Reading substitutions in a nanobody against a helix-turn-helix protein

The target, a helix-turn-helix domain-containing protein from Burkholderiales: MANGRRGRSKRDLSREPGGFVAMPWLVMDSTAYLNLSHTARSLLLELARQLRPDNNGQLLASRAHLLKRGWRSADVIDRAKRELLNSELIVETVKGHRPNKASWFAVTWRLLDHHPSYDAGVQSTFRRGAYSQIQNAALSPSDGPKSI

The starting nanobody: QVQLVESGGGLVQAGGSLRLACIASGRTSDIYRMAWFRQAPGKEREFVAAIAWVGNFAYYGESVKGRFTISRDNAKNTVYLQMNRLKPEDTAVYFCAAIVTPTAPYDDPDSVSFWGQGTQVTVSS

Predicted starting complex, target first:
């Protein structure tokens, strides 16, 4: 073998080894994303960090998981989750309950991966691209003559 | 547990504007989203617009996008629908809706938890 690394997949030496989080520009430029608080954007990044080719629908945002990621406040986590759900950037695929069942989530910029444990109706109501429907609520343009 | 009262309907010429208001009372802290639906004679109830109760997120039906604007004032527990460039096709009874289920679709009448009484909007040509 003339070059041991030549027998492997081509690699991009301009970046750190390992994986990366792929955030489409269309997502990052969307009204849904731009209207998120900085905390909710951070939670979205934590969910996207978990993505693998086959697990969209099994992402975790439980307090137990996020404590290991440096999150502290249940109230902060709960508000960030509510923002993400309202933005349609994520959907809840399994509703959790205390003490032993965590909720599962999917991001909406990818297809939902199949899983037998999703709550009823999740498979049929999931919409890839759902976040693209979001508009500004408080800053929507008026047809009136008033200047900005 | 949530009561909704609409106002602002009426008769207007095509190209005109109206502003609907919906005042929510009762357990308004349970509200996840507020919405407007409409029903023309002989037709099913159709989604018009929705707004998240927390955060800056609004949703519009394709036929009203760019013409209608939904807004809210949480201090007054009120949602507004500003309807501009009205067309005869916009003639309908407009219903305010509250959704208290966090993951319920905003555009499905069957997901609505509480309805208002409706207010008539008539657009003459």
């Amino acid at each position: 073998m003339a070059n041991g690394r030549r027998g492997r997949s081509k690699r991009d030496l301009s970046r750190e080894p390992g994986g990366f989080v792929a955030m489409p520009w269309l997502v990052m430029d969307s009204t849904a994303y731009l209207n998120l608080s900085h905390t909710a954007r951070s939670l979205l990044l934590e969910l996207a960090r978990q993505l693998r080719p086959d697990n969209n629908g099994q992402l975790l945002a439980s307090r137990a998981h996020l404590l290991k990621r440096g999150w502290r406040s249940a109230d902060v986590i709960d508000r960030a989750k509510r923002e993400l759900l309202n933005s349609e950037l994520i959907v809840e695929t399994v509703k959790g309950h205390r003490p032993n069942k965590a909720s599962w989530f999917a991001v909406t910029w990818r297809l939902l991966d199949h899983h037998p444990s999703y709550d009823a109706g999740v498979q049929s109501t999931f919409r890839r691209g759902a976040y693209s429907q979001i508009q500004n609520a408080a800053l929507s343009p008026s047809d009136g003559p008033k200047s900005i | 547990q949530v009561q909704l009262v609409e106002s602002g309907g009426g008769l207007v010429q095509a190209g005109g504007s109206l502003r609907l208001a919906c005042i929510a009372s009762g357990r308004t802290s349970d509200i996840y989203r507020m919405a407007w639906f409409r029903q023309a004679p002989g037709k099913e109830r159709e989604f018009v617009a929705a707004i998240a109760w927390v955060g800056n997120f609004a949703y519009y039906g394709e036929s009203v996008k760019g013409r209608f604007t939904i807004s809210r004032d949480n201090a007054k527990n009120t949602v507004y629908l500003q309807m501009n460039r009205l067309k005869p096709e916009d003639t309908a009874v407009y219903f305010c809706a509250a959704i208290v289920t966090p993951t319920a679709p905003y555009d499905d009448p069957d997901s609505v938890s509480f309805w208002g009484q409706g207010t008539q909007v008539t657009v003459s040509s």

The site centres on a helical stretch of the target running through Arg82 and Asn86, together with Asn35, the loop residue Glu88 and a long segment from about Thr125 to Asp143. At the start, the nanobody's CDR1 lies against target Arg82, and its CDR2 lies among target Asn35, Asn86 and Ala137. All structures and effects on binding described here come from a predictive model, not from experiments.

Numbering is sequential along each chain rather than by an antibody scheme, and substitutions are always in the binder. Each candidate is made from and compared with the template, the best design so far.

1. Binder Asn56, in CDR2, rests against target Asn35 and Ala137, hydrogen-bonding to the former through its own backbone and to the backbone of the latter. What does N56G do? Prediction: It is severely damaging, and the template stays. The model cannot place the binder reliably. Glycine removes the amide side chain and loosens the backbone, either of which could unsettle the loop.

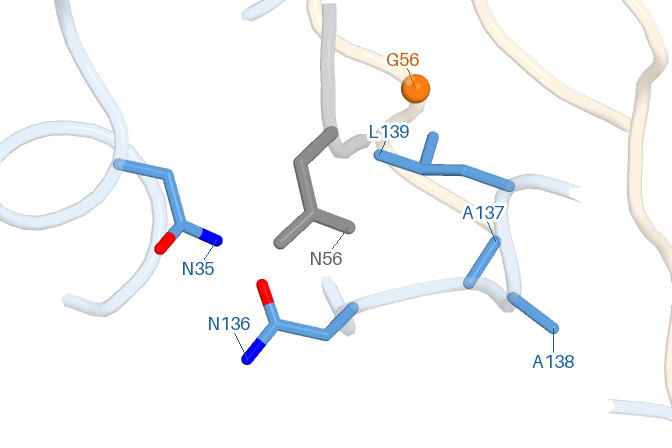
N56G near target Asn35, Asn136 and Ala137, with the old side chain gray, the new one orange and target residues blue. Only one of the repeated predictions is pictured each time, with dashes for its possible hydrogen bonds; some don't hold up in repeat predictions, and the text doesn't count them.

2. Binder Tyr106, in CDR3, only grazes target Glu88 and Gln133. How does Y106R fare? Prediction: The substitution is advantageous and enters the template. Arginine lies against Glu88 and forms a salt bridge, so a long, positive side chain probably suits this acidic spot better than a phenol. Binder Pro105 also reaches target Thr125, while binder Tyr59 trades target Asn86 and Ile134 for Gln133.

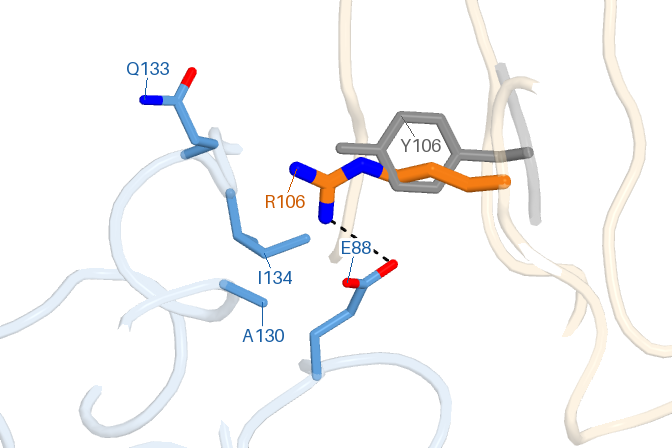
Y106R with target Glu88, Gln133 and Ile134.

3. In this template, binder Asn56 has its hydrogen bonds to target Asn35 and Ala137, and also touches and hydrogen-bonds to target Asn136. What does N56G do in this setting? Prediction: Heavy damage results, so the template is kept. Again no dependable binding arrangement emerges, which suggests that the arginine in CDR3 cannot make up for losing this CDR2 side chain.

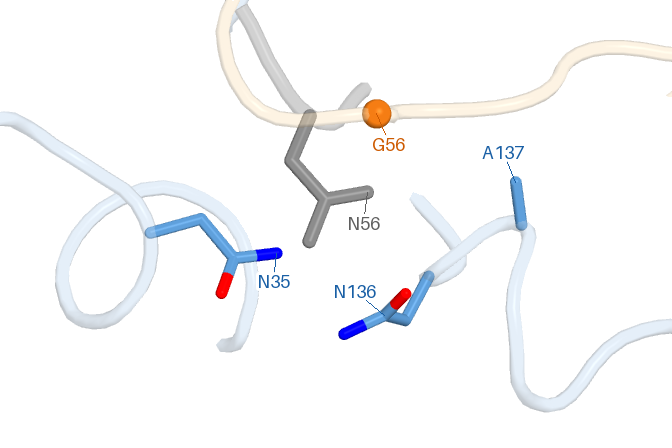
N56G with target Asn35, Asn136 and Ala137.

4. Binder Tyr59 leans on target Gln133, and binder Ala104 has no lasting target contact. What follows from Y59L with A104Q? Prediction: The pair is advantageous, and both are carried forward. Leucine keeps the Gln133 contact, glutamine finds no steady partner, and the backbone of binder Ser29 gains a hydrogen bond to target Arg82. These contacts do little to explain the gain, and neither substitution can be credited alone.

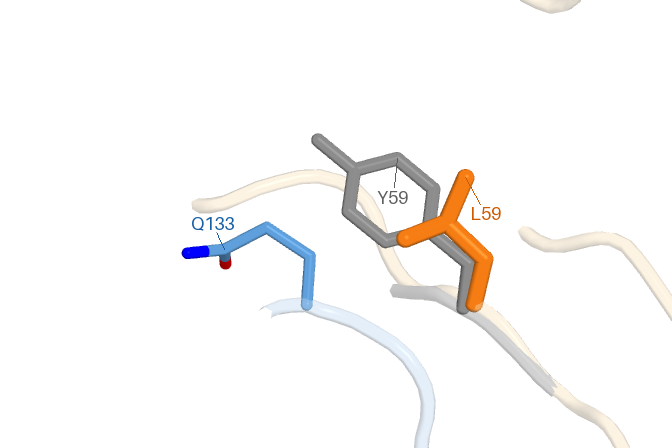
Y59L beside target Gln133.

5. Binder Leu59 touches target Gln133, and binder Pro105 touches target Thr125. How do L59I and P105N fare together? Prediction: They are tolerated, with no clear change, and are not adopted. Isoleucine shifts to target Ile134, and asparagine only brushes Thr125. Binder Gln104 picks up target Val91 while binder Asn56 draws away from target Asn136, so small gains and losses may cancel.

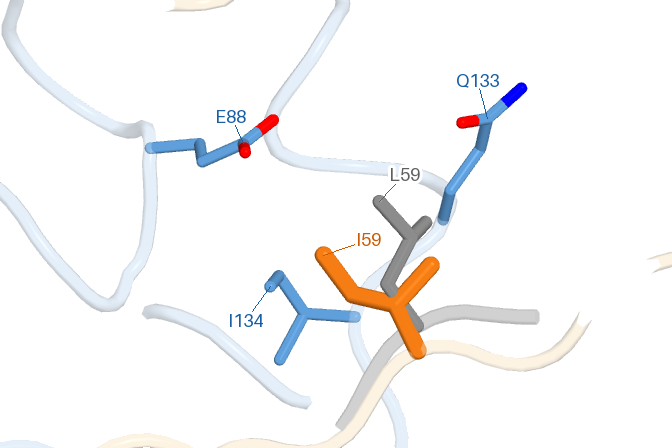
L59I with target Glu88, Gln133 and Ile134.

6. Binder Val54, in CDR2, has only faint contact with target Arg82 and Asn86. What is the effect of V54I? Prediction: This one is tolerated, leaving the template as it is. Isoleucine merely skims Asn86, so its extra carbon seems to find little to do. Binder Gln104 meets target Val91, but binder Ile31 loses its backbone hydrogen bond to Arg82.

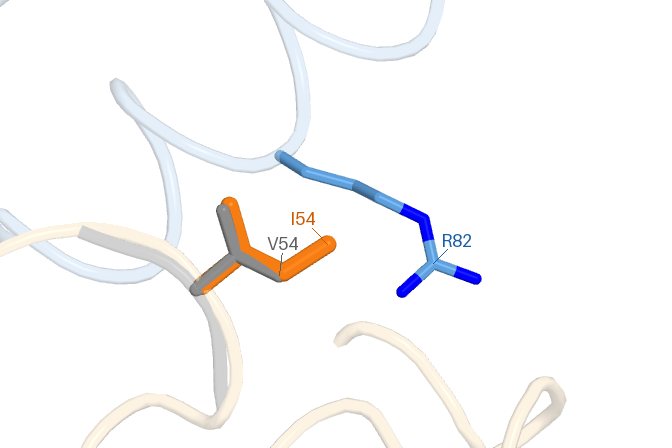
V54I beside target Arg82.

7. Binder Asn56 still links target Asn35, Asn136 and Ala137. What happens with N56S? Prediction: Serine is severely damaging and is discarded. As with glycine, the model settles on no trustworthy complex. Since a small polar residue fails too, the position probably needs the reach and hydrogen-bonding pattern of the asparagine amide.

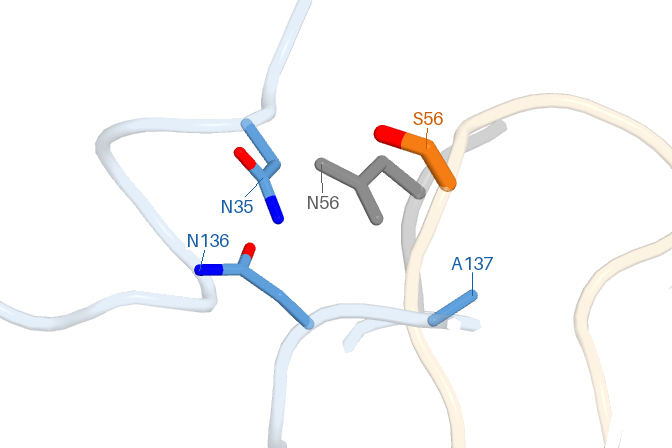
N56S with target Asn35, Asn136 and Ala137.

8. Binder Pro105 sits against target Thr125. What does P105F bring? Prediction: An advantageous change, which joins the template. The backbone at 105 now hydrogen-bonds to target Glu88 and Arg127. Binder Val54 settles against target Arg82 and Asn86, and framework Ile70 pairs its backbone with target Ala138, although binder Arg106 loses Glu88 in this model. Replacing proline frees a backbone NH, but asparagine offered that in candidate 5 without a net gain, so the aromatic ring may help seat the loop.

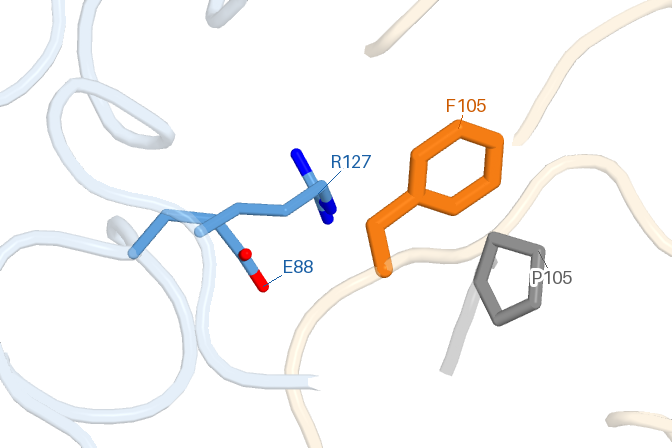
P105F with target Glu88 and Arg127, the old binder superimposed on the new pose.

9. Binder Val54 now contacts target Arg82 and Asn86. Binder Gln104 lies along target Val91 and Arg127, hydrogen-bonding to the Arg127 backbone. What comes of V54I with Q104A? Prediction: The combination is damaging and is dropped. Isoleucine holds its neighbours loosely, alanine retains only Val91, and the backbone bonds from binder Phe105 to Arg127 and from binder Ile70 to target Ala138 disappear. V54I alone was tolerated in an earlier template, so the missing glutamine is the likelier cause, though it is not isolated here.

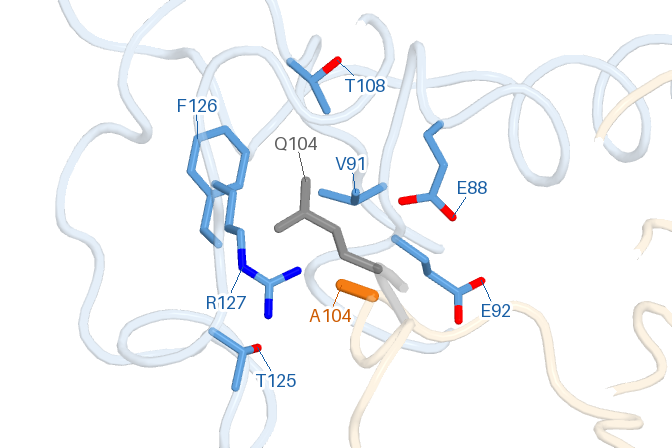
Q104A with target Val91, Arg127 and their neighbours.

10. Binder Arg33 forms a salt bridge with target Glu88, binder Val54 contacts target Arg82 and Asn86, and binder Ser111 has no steady target partner. How do R33N, V54I and S111Y fare as a set? Prediction: Together they prove advantageous, and all enter the template. Asparagine gives up the salt bridge and just reaches Asn86, isoleucine keeps valine's contacts, and tyrosine stays off the target. Binder Gln104 adds a backbone hydrogen bond to target Arg127, and binder Phe105 meets target Thr125. A better-seated CDR3 may be the reason, but no single substitution can claim it.

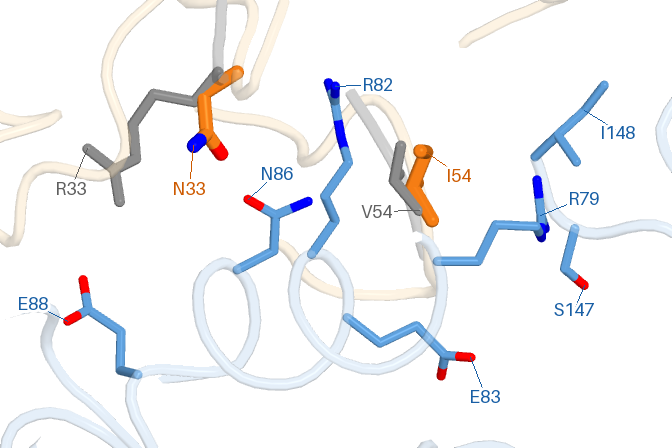
V54I and R33N with target Arg82, Asn86 and Glu88.

11. Binder Leu59 rests on target Gln133. What is the result of L59F? Prediction: The substitution is strongly damaging, and leucine stays. The ring contacts target Glu88 and Ile134 instead, while binder Phe105 and Asp107 lose contacts with target Arg127, including a salt bridge. Extra bulk here probably disturbs the neighbouring CDR3.

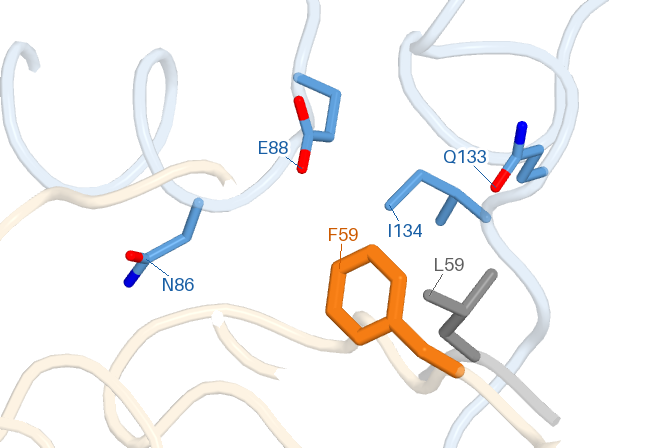
L59F with target Glu88, Gln133 and Ile134.

12. Binder Tyr32, in CDR1, lies against target Arg82. How does Y32F compare? Prediction: Removing the hydroxyl is damaging, so tyrosine is retained. Phenylalanine makes the same contact, and the interface offers no clear explanation. The hydroxyl may simply suit these polar surroundings.

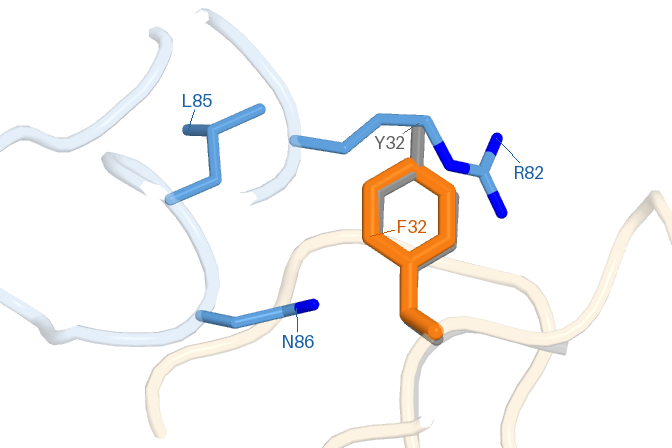
Y32F with target Arg82, Leu85 and Asn86.

13. Binder Asn33 lightly touches target Asn86, and binder Leu59 contacts target Gln133. What do N33R and L59F do together? Prediction: The pair is damaging and is set aside. Arginine regains the salt bridge to target Glu88 and hydrogen-bonds to the backbone of target Leu85. Phenylalanine again meets Glu88 and target Ile134, binder Gln104 and Phe105 pull away from target Arg127, and binder Arg106 loses its bond to the Asn86 backbone. The loss is milder than with L59F alone, so arginine may partly compensate.

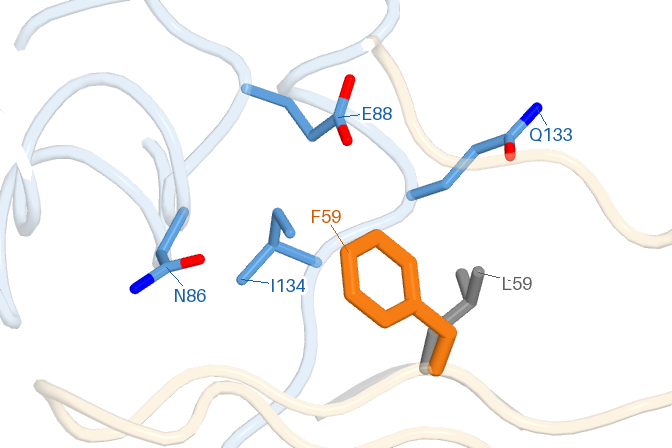
L59F, here accompanied by N33R, with target Asn86, Glu88, Gln133 and Ile134.

14. Binder Asp107, in CDR3, forms a salt bridge with target Arg127. What follows from D107Q? Prediction: The damage is large, and aspartate remains. Neutral glutamine only grazes target Gln133, and binder Phe105 also slips off Arg127. The negative charge likely holds that arginine where the rest of the loop can use it.

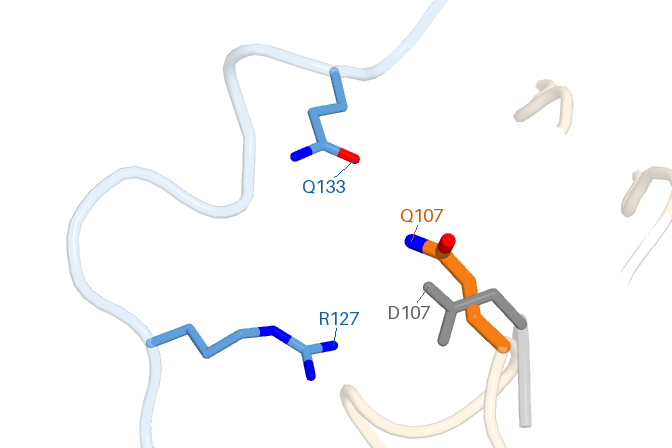
D107Q with target Arg127 and Gln133.

15. Binder Ala58 pairs its backbone with target Gln135 and touches target Ala137. What does A58V do? Prediction: Valine is severely damaging, and the template stands. It keeps those contacts and adds a close approach to Gln135, but binder Ile51 and Asn56 lose contacts with Ala137, and Asn56 no longer nestles against target Asn35. The branched side chain probably wedges this snug region apart.

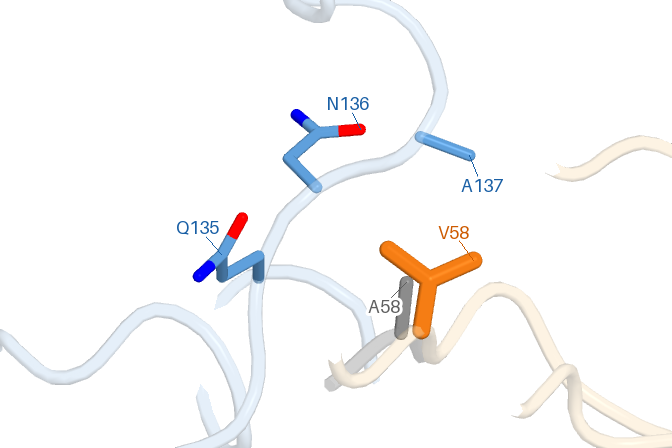
A58V with target Gln135, Asn136 and Ala137.

The best design overall is candidate 10, carrying R33N, V54I, Y59L, A104Q, P105F, Y106R and S111Y. It is predicted to be far better than the start, with a confidently modelled interface.

Its sequence: QVQLVESGGGLVQAGGSLRLACIASGRTSDIYNMAWFRQAPGKEREFVAAIAWIGNFALYGESVKGRFTISRDNAKNTVYLQMNRLKPEDTAVYFCAAIVTPTQFRDDPDYVSFWGQGTQVTVSS

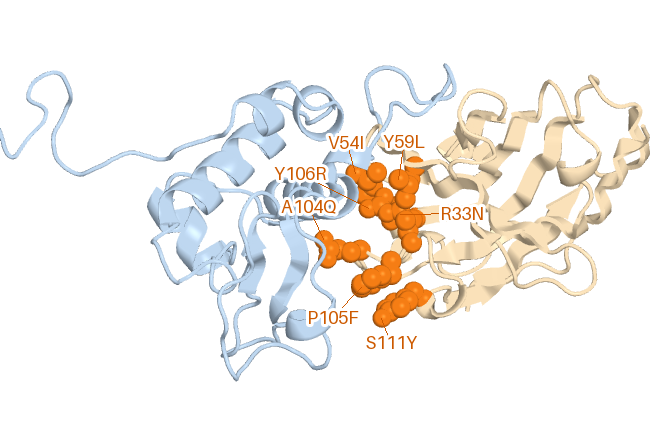
The final complex, with the target pale blue, the binder pale orange and side chains that differ from the start as orange spheres.

What does this target want from a binder? In CDR2, the predictions favor asparagine at 56 between target Asn35 and Ala137, a small alanine at 58, and leucine at 59 beside target Gln133. Valine or isoleucine serves at 54, and tyrosine at 32 suits target Arg82. Binder Phe57 lies among target Ala32, Leu36, Asn86 and Ile134, and framework residues 70 to 73 run along target Ala138 to Asp143, but neither is tested by substitution.

In CDR3, the predictions favor complementary charges: arginine at 106, which pairs with target Glu88 in the final model, and aspartate at 107 for target Arg127. Phenylalanine at 105, and probably glutamine at 104, complete the hold on Arg127. They disfavor glycine or serine at 56, valine at 58, phenylalanine at 32 or 59, and neutral glutamine at 107.